Biochemist: The target is a bacterial PIN domain-containing protein: MRVLVSDASILIELARWSLLEALFKLPFEFAVPDALYEDELIDLGEIDRNQLKELGLRVESLDAQDMAQAIAYQTARPKLTFHDCLAVTLAVKNNWPLLTGDKRMRALADEERIEVHGVLWIIDRFAEHRIVRRPTLAKVLRGMLDDPRTRLPHAEVRRRLEVLIGKKGG

The starting design is a 66-residue minibinder: NNDDGDDDDEFRRYLLRIPAEVLSYMLRKLKRMIKEEKAGKISAEEVINYIDQIIIVVEVIKKYLQ

In silico complex, binder last:
């Protein structure tokens, strides 16, 4: 089963749309650095972070060599946070894809040749694997278009919305 | 005027902030591990091994400041 490293913002976004439990029904494993779990997964709405472990979230301990690598990343890219650099370090160390919507994290991951996906990729997986019904996904996508806190390219959101509701052709 | 080598001082303070965040996290984790060792949930050897990890990170930070 494939393992993907997630940043905190992806998990928080899914929680906002009540899709966080559904994430763990996909045929993937999801991992985060332990520092990220402890420091950033505090406000998940109705889901307690201990419930994430019960659902299958992998909380990965990082050693001194990993900390040194994260320091090196942050020194070279000072706009990234400590937790961002740990997430990239974990992904690179294991050659696992990274889930993030942050362009700075994507740029570092691309340099390290790590596969990168955002929340819309997750939405696509929910539809593909039939984990979440299409009308529910369409409602979420419409909500994302209207939410100023959601920073997604509107064209990409609308394109997926059209596919989900079956609008094609003519 | 004002300011006393602003760019160099700001850059150096920024660099010191990064290692402080790392060490702050590691020390908070050490504190939790000591409580767990007292509760019998982990061994004293596990705590000592984590202290060794902190020492390694301190040496890395010293190297960055030189």
């Amino acid at each position: 089963m494939r393992v993907l490293v997630s940043d905190a913002s992806i998990l928080i976004e899914l929680a906002r749309w009540s899709l966080l439990e559904a994430l763990f029904k996909l045929p993937f494993e999801f991992a985060v650095p332990d520092a990220l779990y402890e420091d950033e997964l505090i406000d998940l709405g109705e889901i307690d972070r201990n419930q994430l472990k019960e659902l299958g979230l992998r909380v990965e301990s990082l050693d001194a060599q990993d900390m040194a690598q994260a320091i090196a990343y942050q020194t070279a890219r000072p706009k990234l946070t400590f937790h961002d650099c740990l997430a990239v370090t974990l992904a690179v160390k294991n050659n696992w894809p990274l889930l993030t919507g942050d362009k700075r994290m994507r740029a570092l991951a691309d340099e390290e040749r790590i596969e990168v996906h955002g929340v819309l990729w997750i939405i696509d997986r929910f539809a593909e694997h039939r984990i979440v019904r299409r009308p529910t996904l369409a409602k979420v996508l419409r909500g994302m278009l209207d939410d100023p806190r959601t920073r997604l390219p509107h064209a990409e959101v609308r394109r997926r919305l059209e596919v989900l509701i079956g609008k094609k052709g003519g | 005027n004002n300011d006393d080598g602003d760019d160099d001082d700001e850059f150096r303070r920024y660099l010191l902030r990064i290692p402080a965040e790392v060490l702050s996290y590691m020390l908070r984790k050490l504190k939790r591990m000591i409580k767990e060792e007292k509760a019998g949930k982990i061994s004293a050897e596990e705590v000592i091994n984590y202290i060794d990890q902190i020492i390694i990170v301190v040496e890395v930070i010293k190297k960055y400041l030189q």

How does it sit?

Structural biologist: Every structure and binding change here is computed, not measured at the bench. The binder lays two helices against the target. On helix 1, V22 meets the target's hydrophobic M67, I71 and F82, while R28 and K29 form salt bridges with its D39 and D34. Helix 2 follows the target from A64 to T75. Each variant is compared with the incumbent, the best design so far.

Biochemist: Is the E21L, Y64T variant predicted to bind more strongly or more weakly than the starting design?

Structural biologist: Far more weakly, with no reliable placement. On helix 2, Y64 lies against the target's I71 and T75, while E21 on helix 1 only grazes Q74 and F82. Threonine may be too short to replace the ring, but either mutation could be responsible.

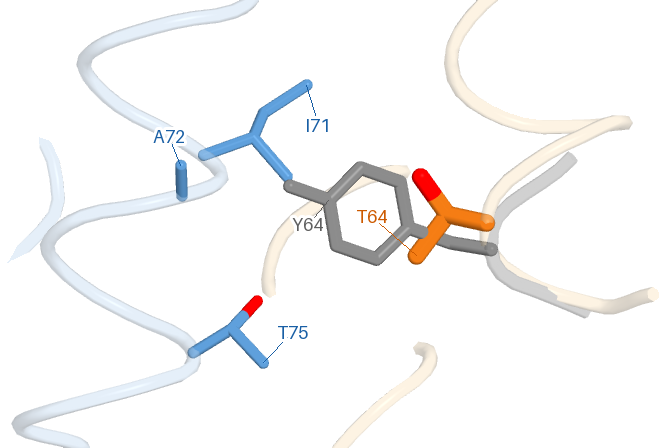
Y64T near the target's I71, A72 and T75, with the old side chain gray, the new one orange and target residues blue. Each close-up shows one of several predicted models, with close polar atoms joined by dashes; the text follows the consensus of the predictions, so the two can differ.

Biochemist: Does V22A favour or disfavour predicted binding?

Structural biologist: Neither, so the incumbent stays. Alanine loses the target's M67 but still reaches I71 and F82, which apparently suffices.

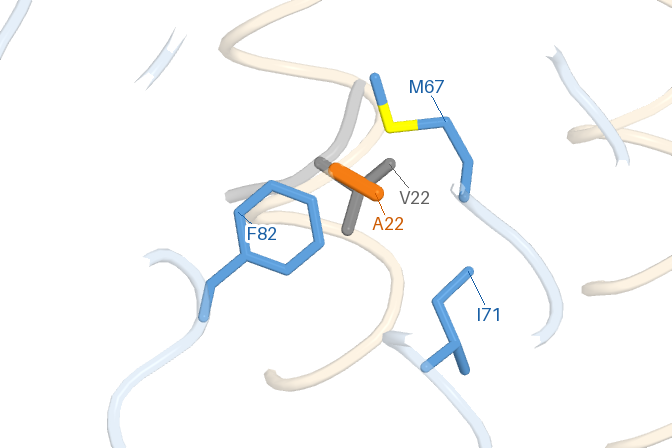
V22A beside the target's M67, I71 and F82.

Biochemist: Is Y14L with I61M expected to gain affinity?

Structural biologist: No, predicted affinity falls sharply and the pose becomes uncertain. Y14, on helix 1, rests against the target's P78 and hydrogen-bonds to its backbone; I61, on helix 2, just brushes I71. Leucine has neither ring nor hydroxyl, though its effect isn't separable from the methionine's.

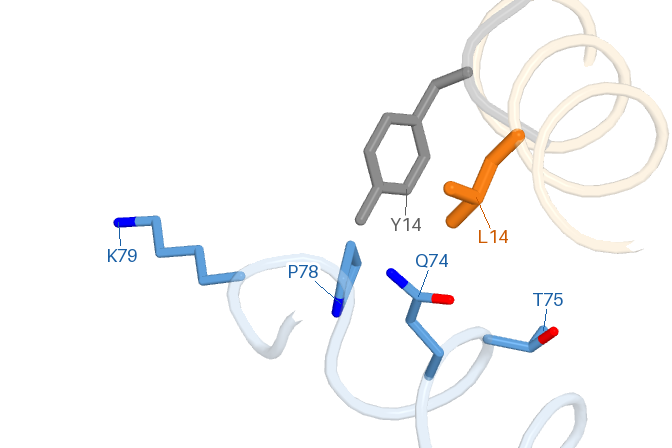
Y14L near the target's Q74, T75, P78 and K79.

Biochemist: Is modelled binding worse or better with S24D?

Structural biologist: About the same, and the incumbent stays. Neither side chain makes lasting contact from this helix 1 position, although the binder's Y64 loses the target's T75.

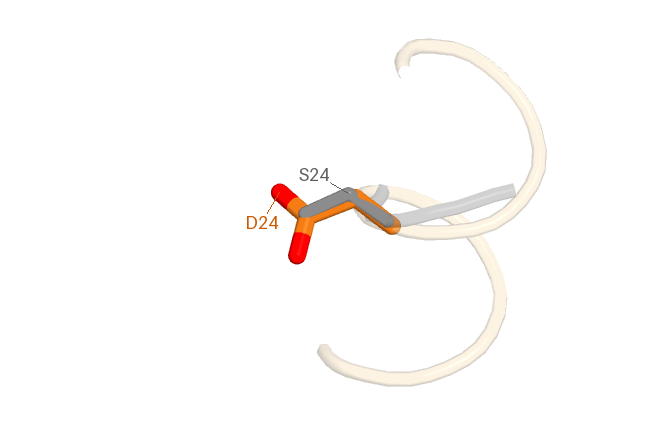
S24D, with no target residue close enough to draw.

Biochemist: Does I18V with Y25W make a stronger or weaker predicted binder?

Structural biologist: A stronger one, which becomes the incumbent. On helix 1, V18 keeps the target's Q74 and adds I71. W25 gives up tyrosine's hydrogen bond to D34 and its M67 contact, but spreads across D34, A35, E38, D39 and F82. New hydrogen bonds link the binder's Y14 and E21 to Q74, and K29 to S61, while Y64 loses T75. The broader ring plausibly helps, but the mutations share the credit.

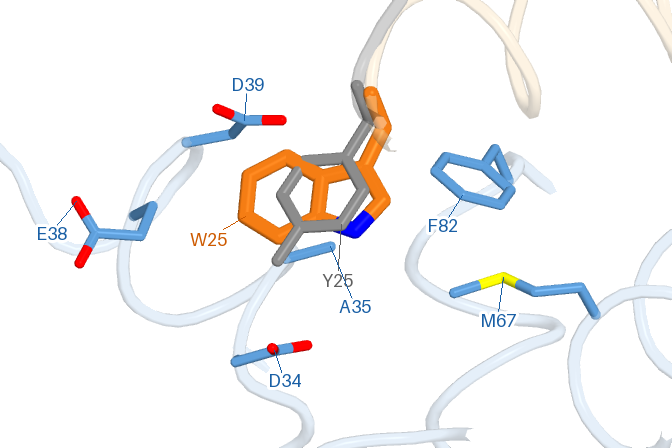
Y25W among the target's D34, A35, E38, D39, M67 and F82.

Biochemist: What does K29H with R32Y do for predicted binding?

Structural biologist: It strongly disfavours it, leaving no dependable pose. The incumbent's K29 engages the target's D34 and S61, and R32 lies against E38. Both replacements remove positive charge facing an acidic patch, a likely cause.

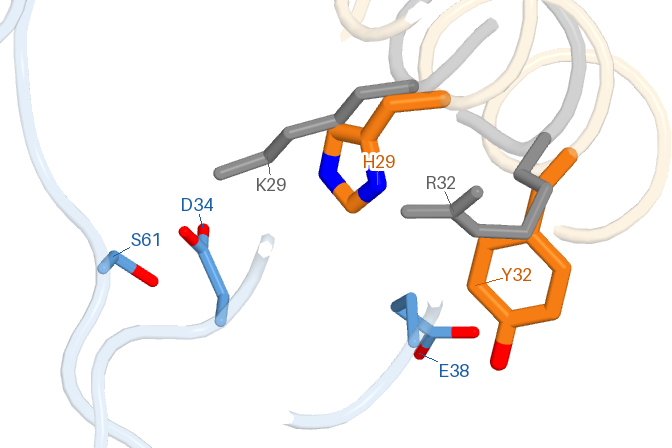
K29H and R32Y near the target's D34, E38 and S61.

Biochemist: Would L15N with V57F raise affinity?

Structural biologist: No, the prediction is far lower. On helix 1, N15 drops leucine's contact with the target's T75. On helix 2, F57 keeps M67 but trades A64 for I71. W25 gains M67, yet Y14 loses its Q74 hydrogen bond and P78 packing, and V18 loses I71. Lost hydrophobic contact or added bulk could be unsettling the fit.

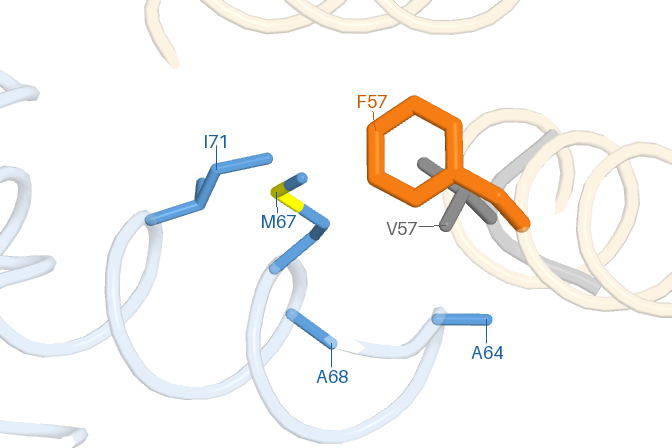
V57F beside the target's A64, M67, A68 and I71.

Biochemist: Is R28Q predicted to be worse or better?

Structural biologist: Worse. Neutral glutamine loses the salt bridge to the target's D39 and finds no other partner. The hydrogen bonds to Q74 and S61 also go, with Y14 bonding to the P78 backbone instead. As a lone mutation, it suggests that arginine's charge and reach matter.

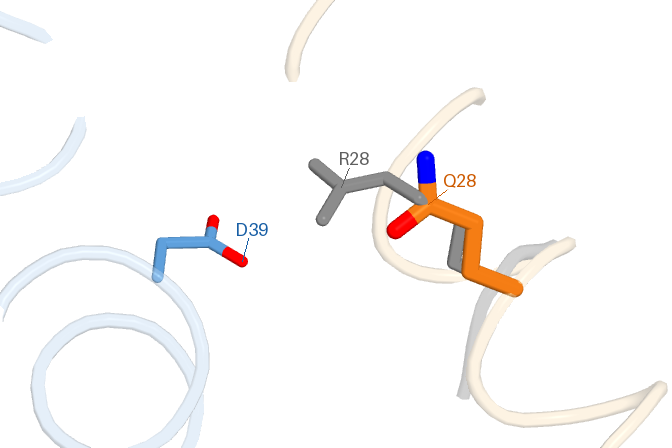
R28Q near the target's D39.

Biochemist: Is the W25R, R28E variant expected to bind more tightly or more loosely?

Structural biologist: Much more loosely, and it can't be placed with confidence. The broad ring at 25 is gone, and glutamate replaces the partner of the target's D39. Lost packing and charge repulsion could both contribute.

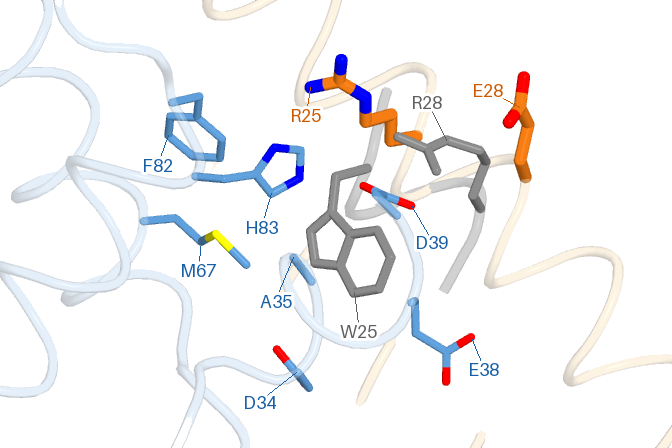
W25R and R28E near the target's D34, A35, E38, D39, M67, F82 and H83.

Biochemist: Does P19F help or hinder modelled binding?

Structural biologist: It helps greatly, giving a new incumbent. Proline makes no persistent contact, phenylalanine only skims the target's I71, and the binder's E21 loses its hydrogen bond to Q74. The contacts don't explain the gain. Proline lacks a backbone amide hydrogen, so replacing it may steady helix 1.

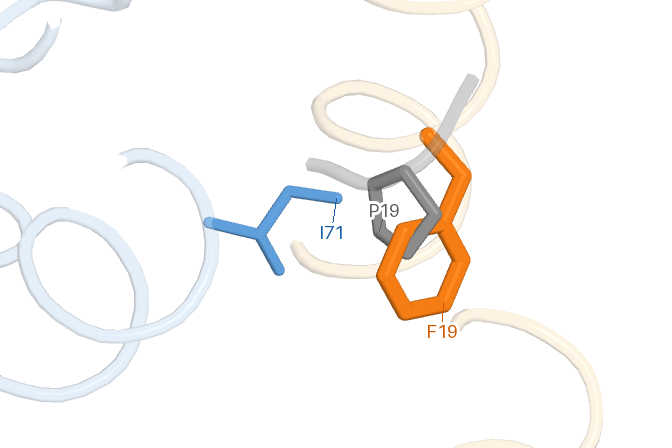
P19F near the target's I71.

Biochemist: Is V18H with K29A an affinity gain?

Structural biologist: No, a large predicted loss, with no trustworthy pose. Histidine puts a bigger, polar ring where valine meets the target's Q74, and alanine cannot keep lysine's bonds to D34 and S61. K29 again looks important, but again it changes alongside another residue.

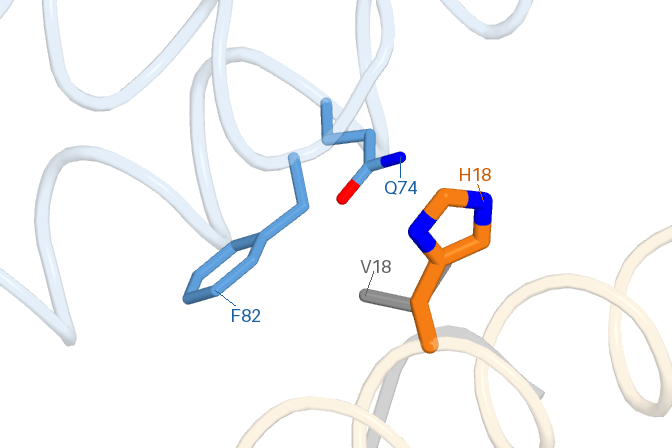
V18H near the target's Q74 and F82, with the variant laid onto the earlier design's pose.

Biochemist: Is binding computed to be worse or better with L15V and Q53L?

Structural biologist: Far worse, and the placement is unresolved. L15 touches the target's T75, while Q53, on helix 2, rests against A64 and hydrogen-bonds to its backbone. Valine is shorter, and leucine's side chain cannot form that bond; either could matter.

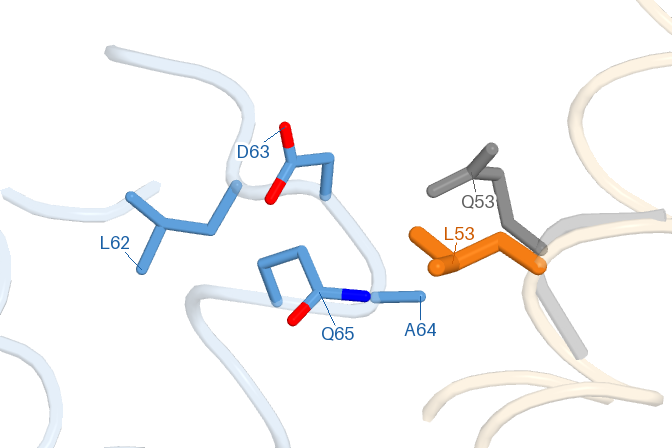
Q53L near the target's L62, D63, A64 and Q65, with the variant laid onto the earlier design's pose.

Biochemist: Which describes E21T with I61M, a stronger or weaker predicted binder?

Structural biologist: Weaker. T21 keeps the target's F82, M61 sits more fully against I71, and the binder's F11 picks up T75, while K29 loses its S61 hydrogen bond. That loss may count, but the contacts give no clear explanation.

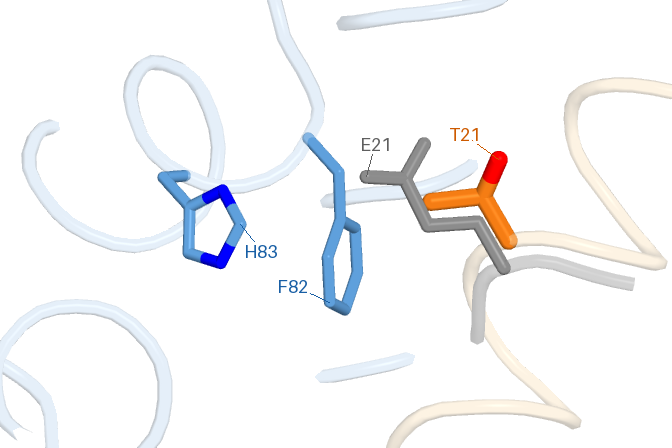
E21T beside the target's F82 and H83.

Biochemist: Do the predictions favour W25Y with Q53E?

Structural biologist: They disfavour it. Tyrosine regains the target's M67 and the D34 hydrogen bond but loses E38. E53 keeps glutamine's contacts with A64, while adding negative charge near the target's D63. This fits a preference for tryptophan at 25 without isolating it.

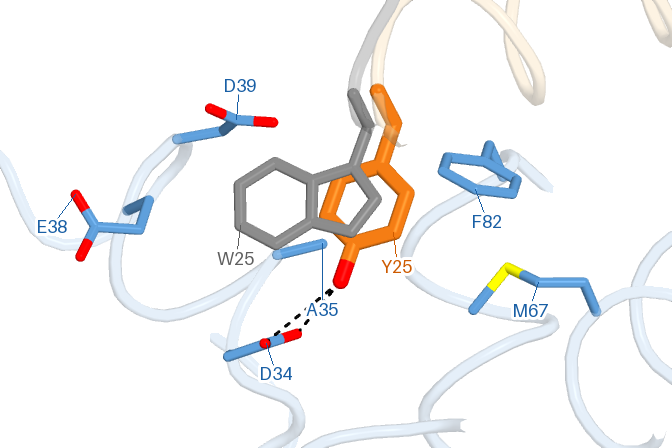
W25Y among the target's D34, A35, E38, D39, M67 and F82.

Biochemist: Does Y14F with D52N increase expected affinity?

Structural biologist: Yes, and it becomes the incumbent. F14 gives up hydrogen bonds to the backbone of the target's Q74 and P78, but nestles against Q74, T75 and P78, so the hydroxyl appears dispensable. Position 52, on helix 2, has no stable contact either way, though removing its negative charge might also help against this acidic surface.

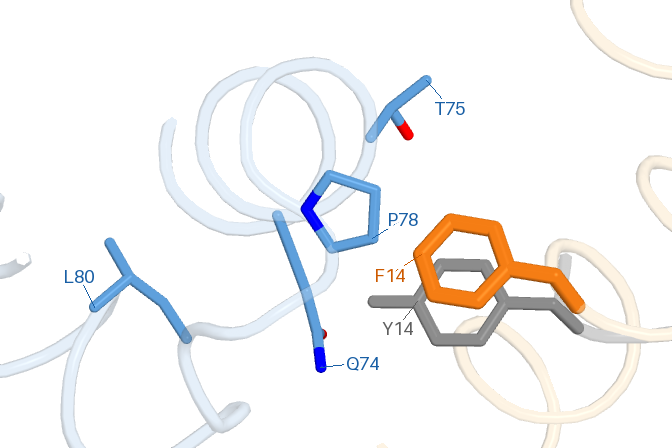
Y14F near the target's Q74, T75, P78 and L80.

Biochemist: Does F14S with E21K worsen or improve predicted binding?

Structural biologist: It worsens it. Serine loses all the ring's contacts, K21 scarcely reaches the target's F82, where glutamate rested, and W25 loses F82 too. Reduced packing at both sites is a plausible reason.

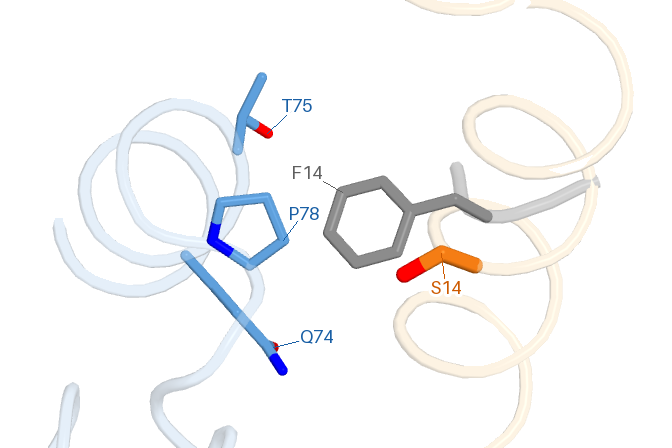
F14S near the target's Q74, T75 and P78.

Biochemist: Is the Q53R variant predicted to be stronger or weaker?

Structural biologist: Far weaker, with no convincing pose. Glutamine fits against the target's A64 and bonds to its backbone. Arginine can hydrogen-bond too, but its length and positive charge may not suit that spot.

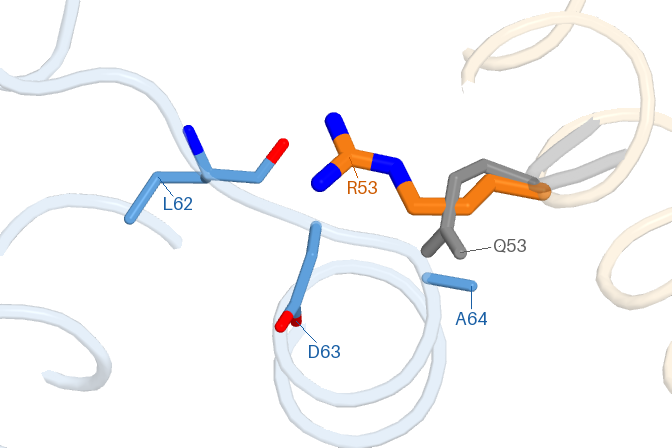
Q53R near the target's L62, D63 and A64, with the variant laid onto the earlier design's pose.

Biochemist: Which design is best overall?

Structural biologist: The one carrying Y14F, I18V, P19F, Y25W and D52N: NNDDGDDDDEFRRFLLRVFAEVLSWMLRKLKRMIKEEKAGKISAEEVINYINQIIIVVEVIKKYLQ

It is predicted to bind far better than the start, with a confidently modelled interface.

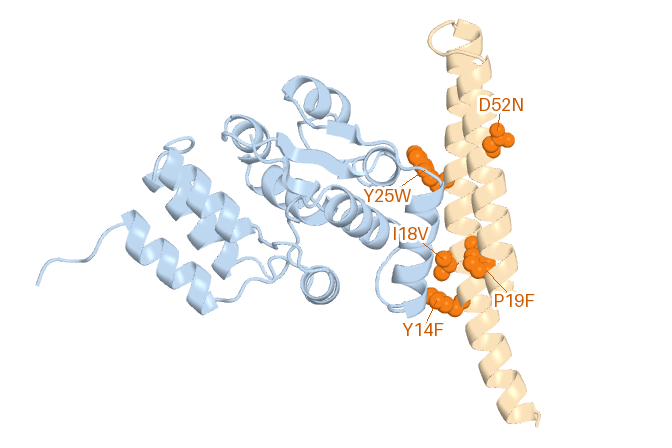
The final complex, with the target pale blue, the binder pale orange and side chains that differ from the start as orange spheres.

Biochemist: So what does this target want from a binder?

Structural biologist: The predictions favour hydrophobic packing flanked by positive charge. On helix 1, that means an aromatic ring at 14 against the target's Q74, T75 and P78, leucine at 15, compact nonpolar residues at 18 and 22 near I71, and tryptophan at 25 spanning D34 to F82. Phenylalanine beats proline at 19, and R28 and K29 answer the target's D39 and D34. On helix 2, they favour keeping Q53 at the A64 backbone, with I56, V57, V60 and Y64 along the target's A64 to I71.

Single mutations argue against glutamine at 28 and arginine at 53, while alanine at 22 and aspartate at 24 are tolerated. Paired mutations warn, less certainly, against losing the rings at 14 and 64, shrinking 15 or 25, enlarging 57, or stripping positive charge from 29 and 32.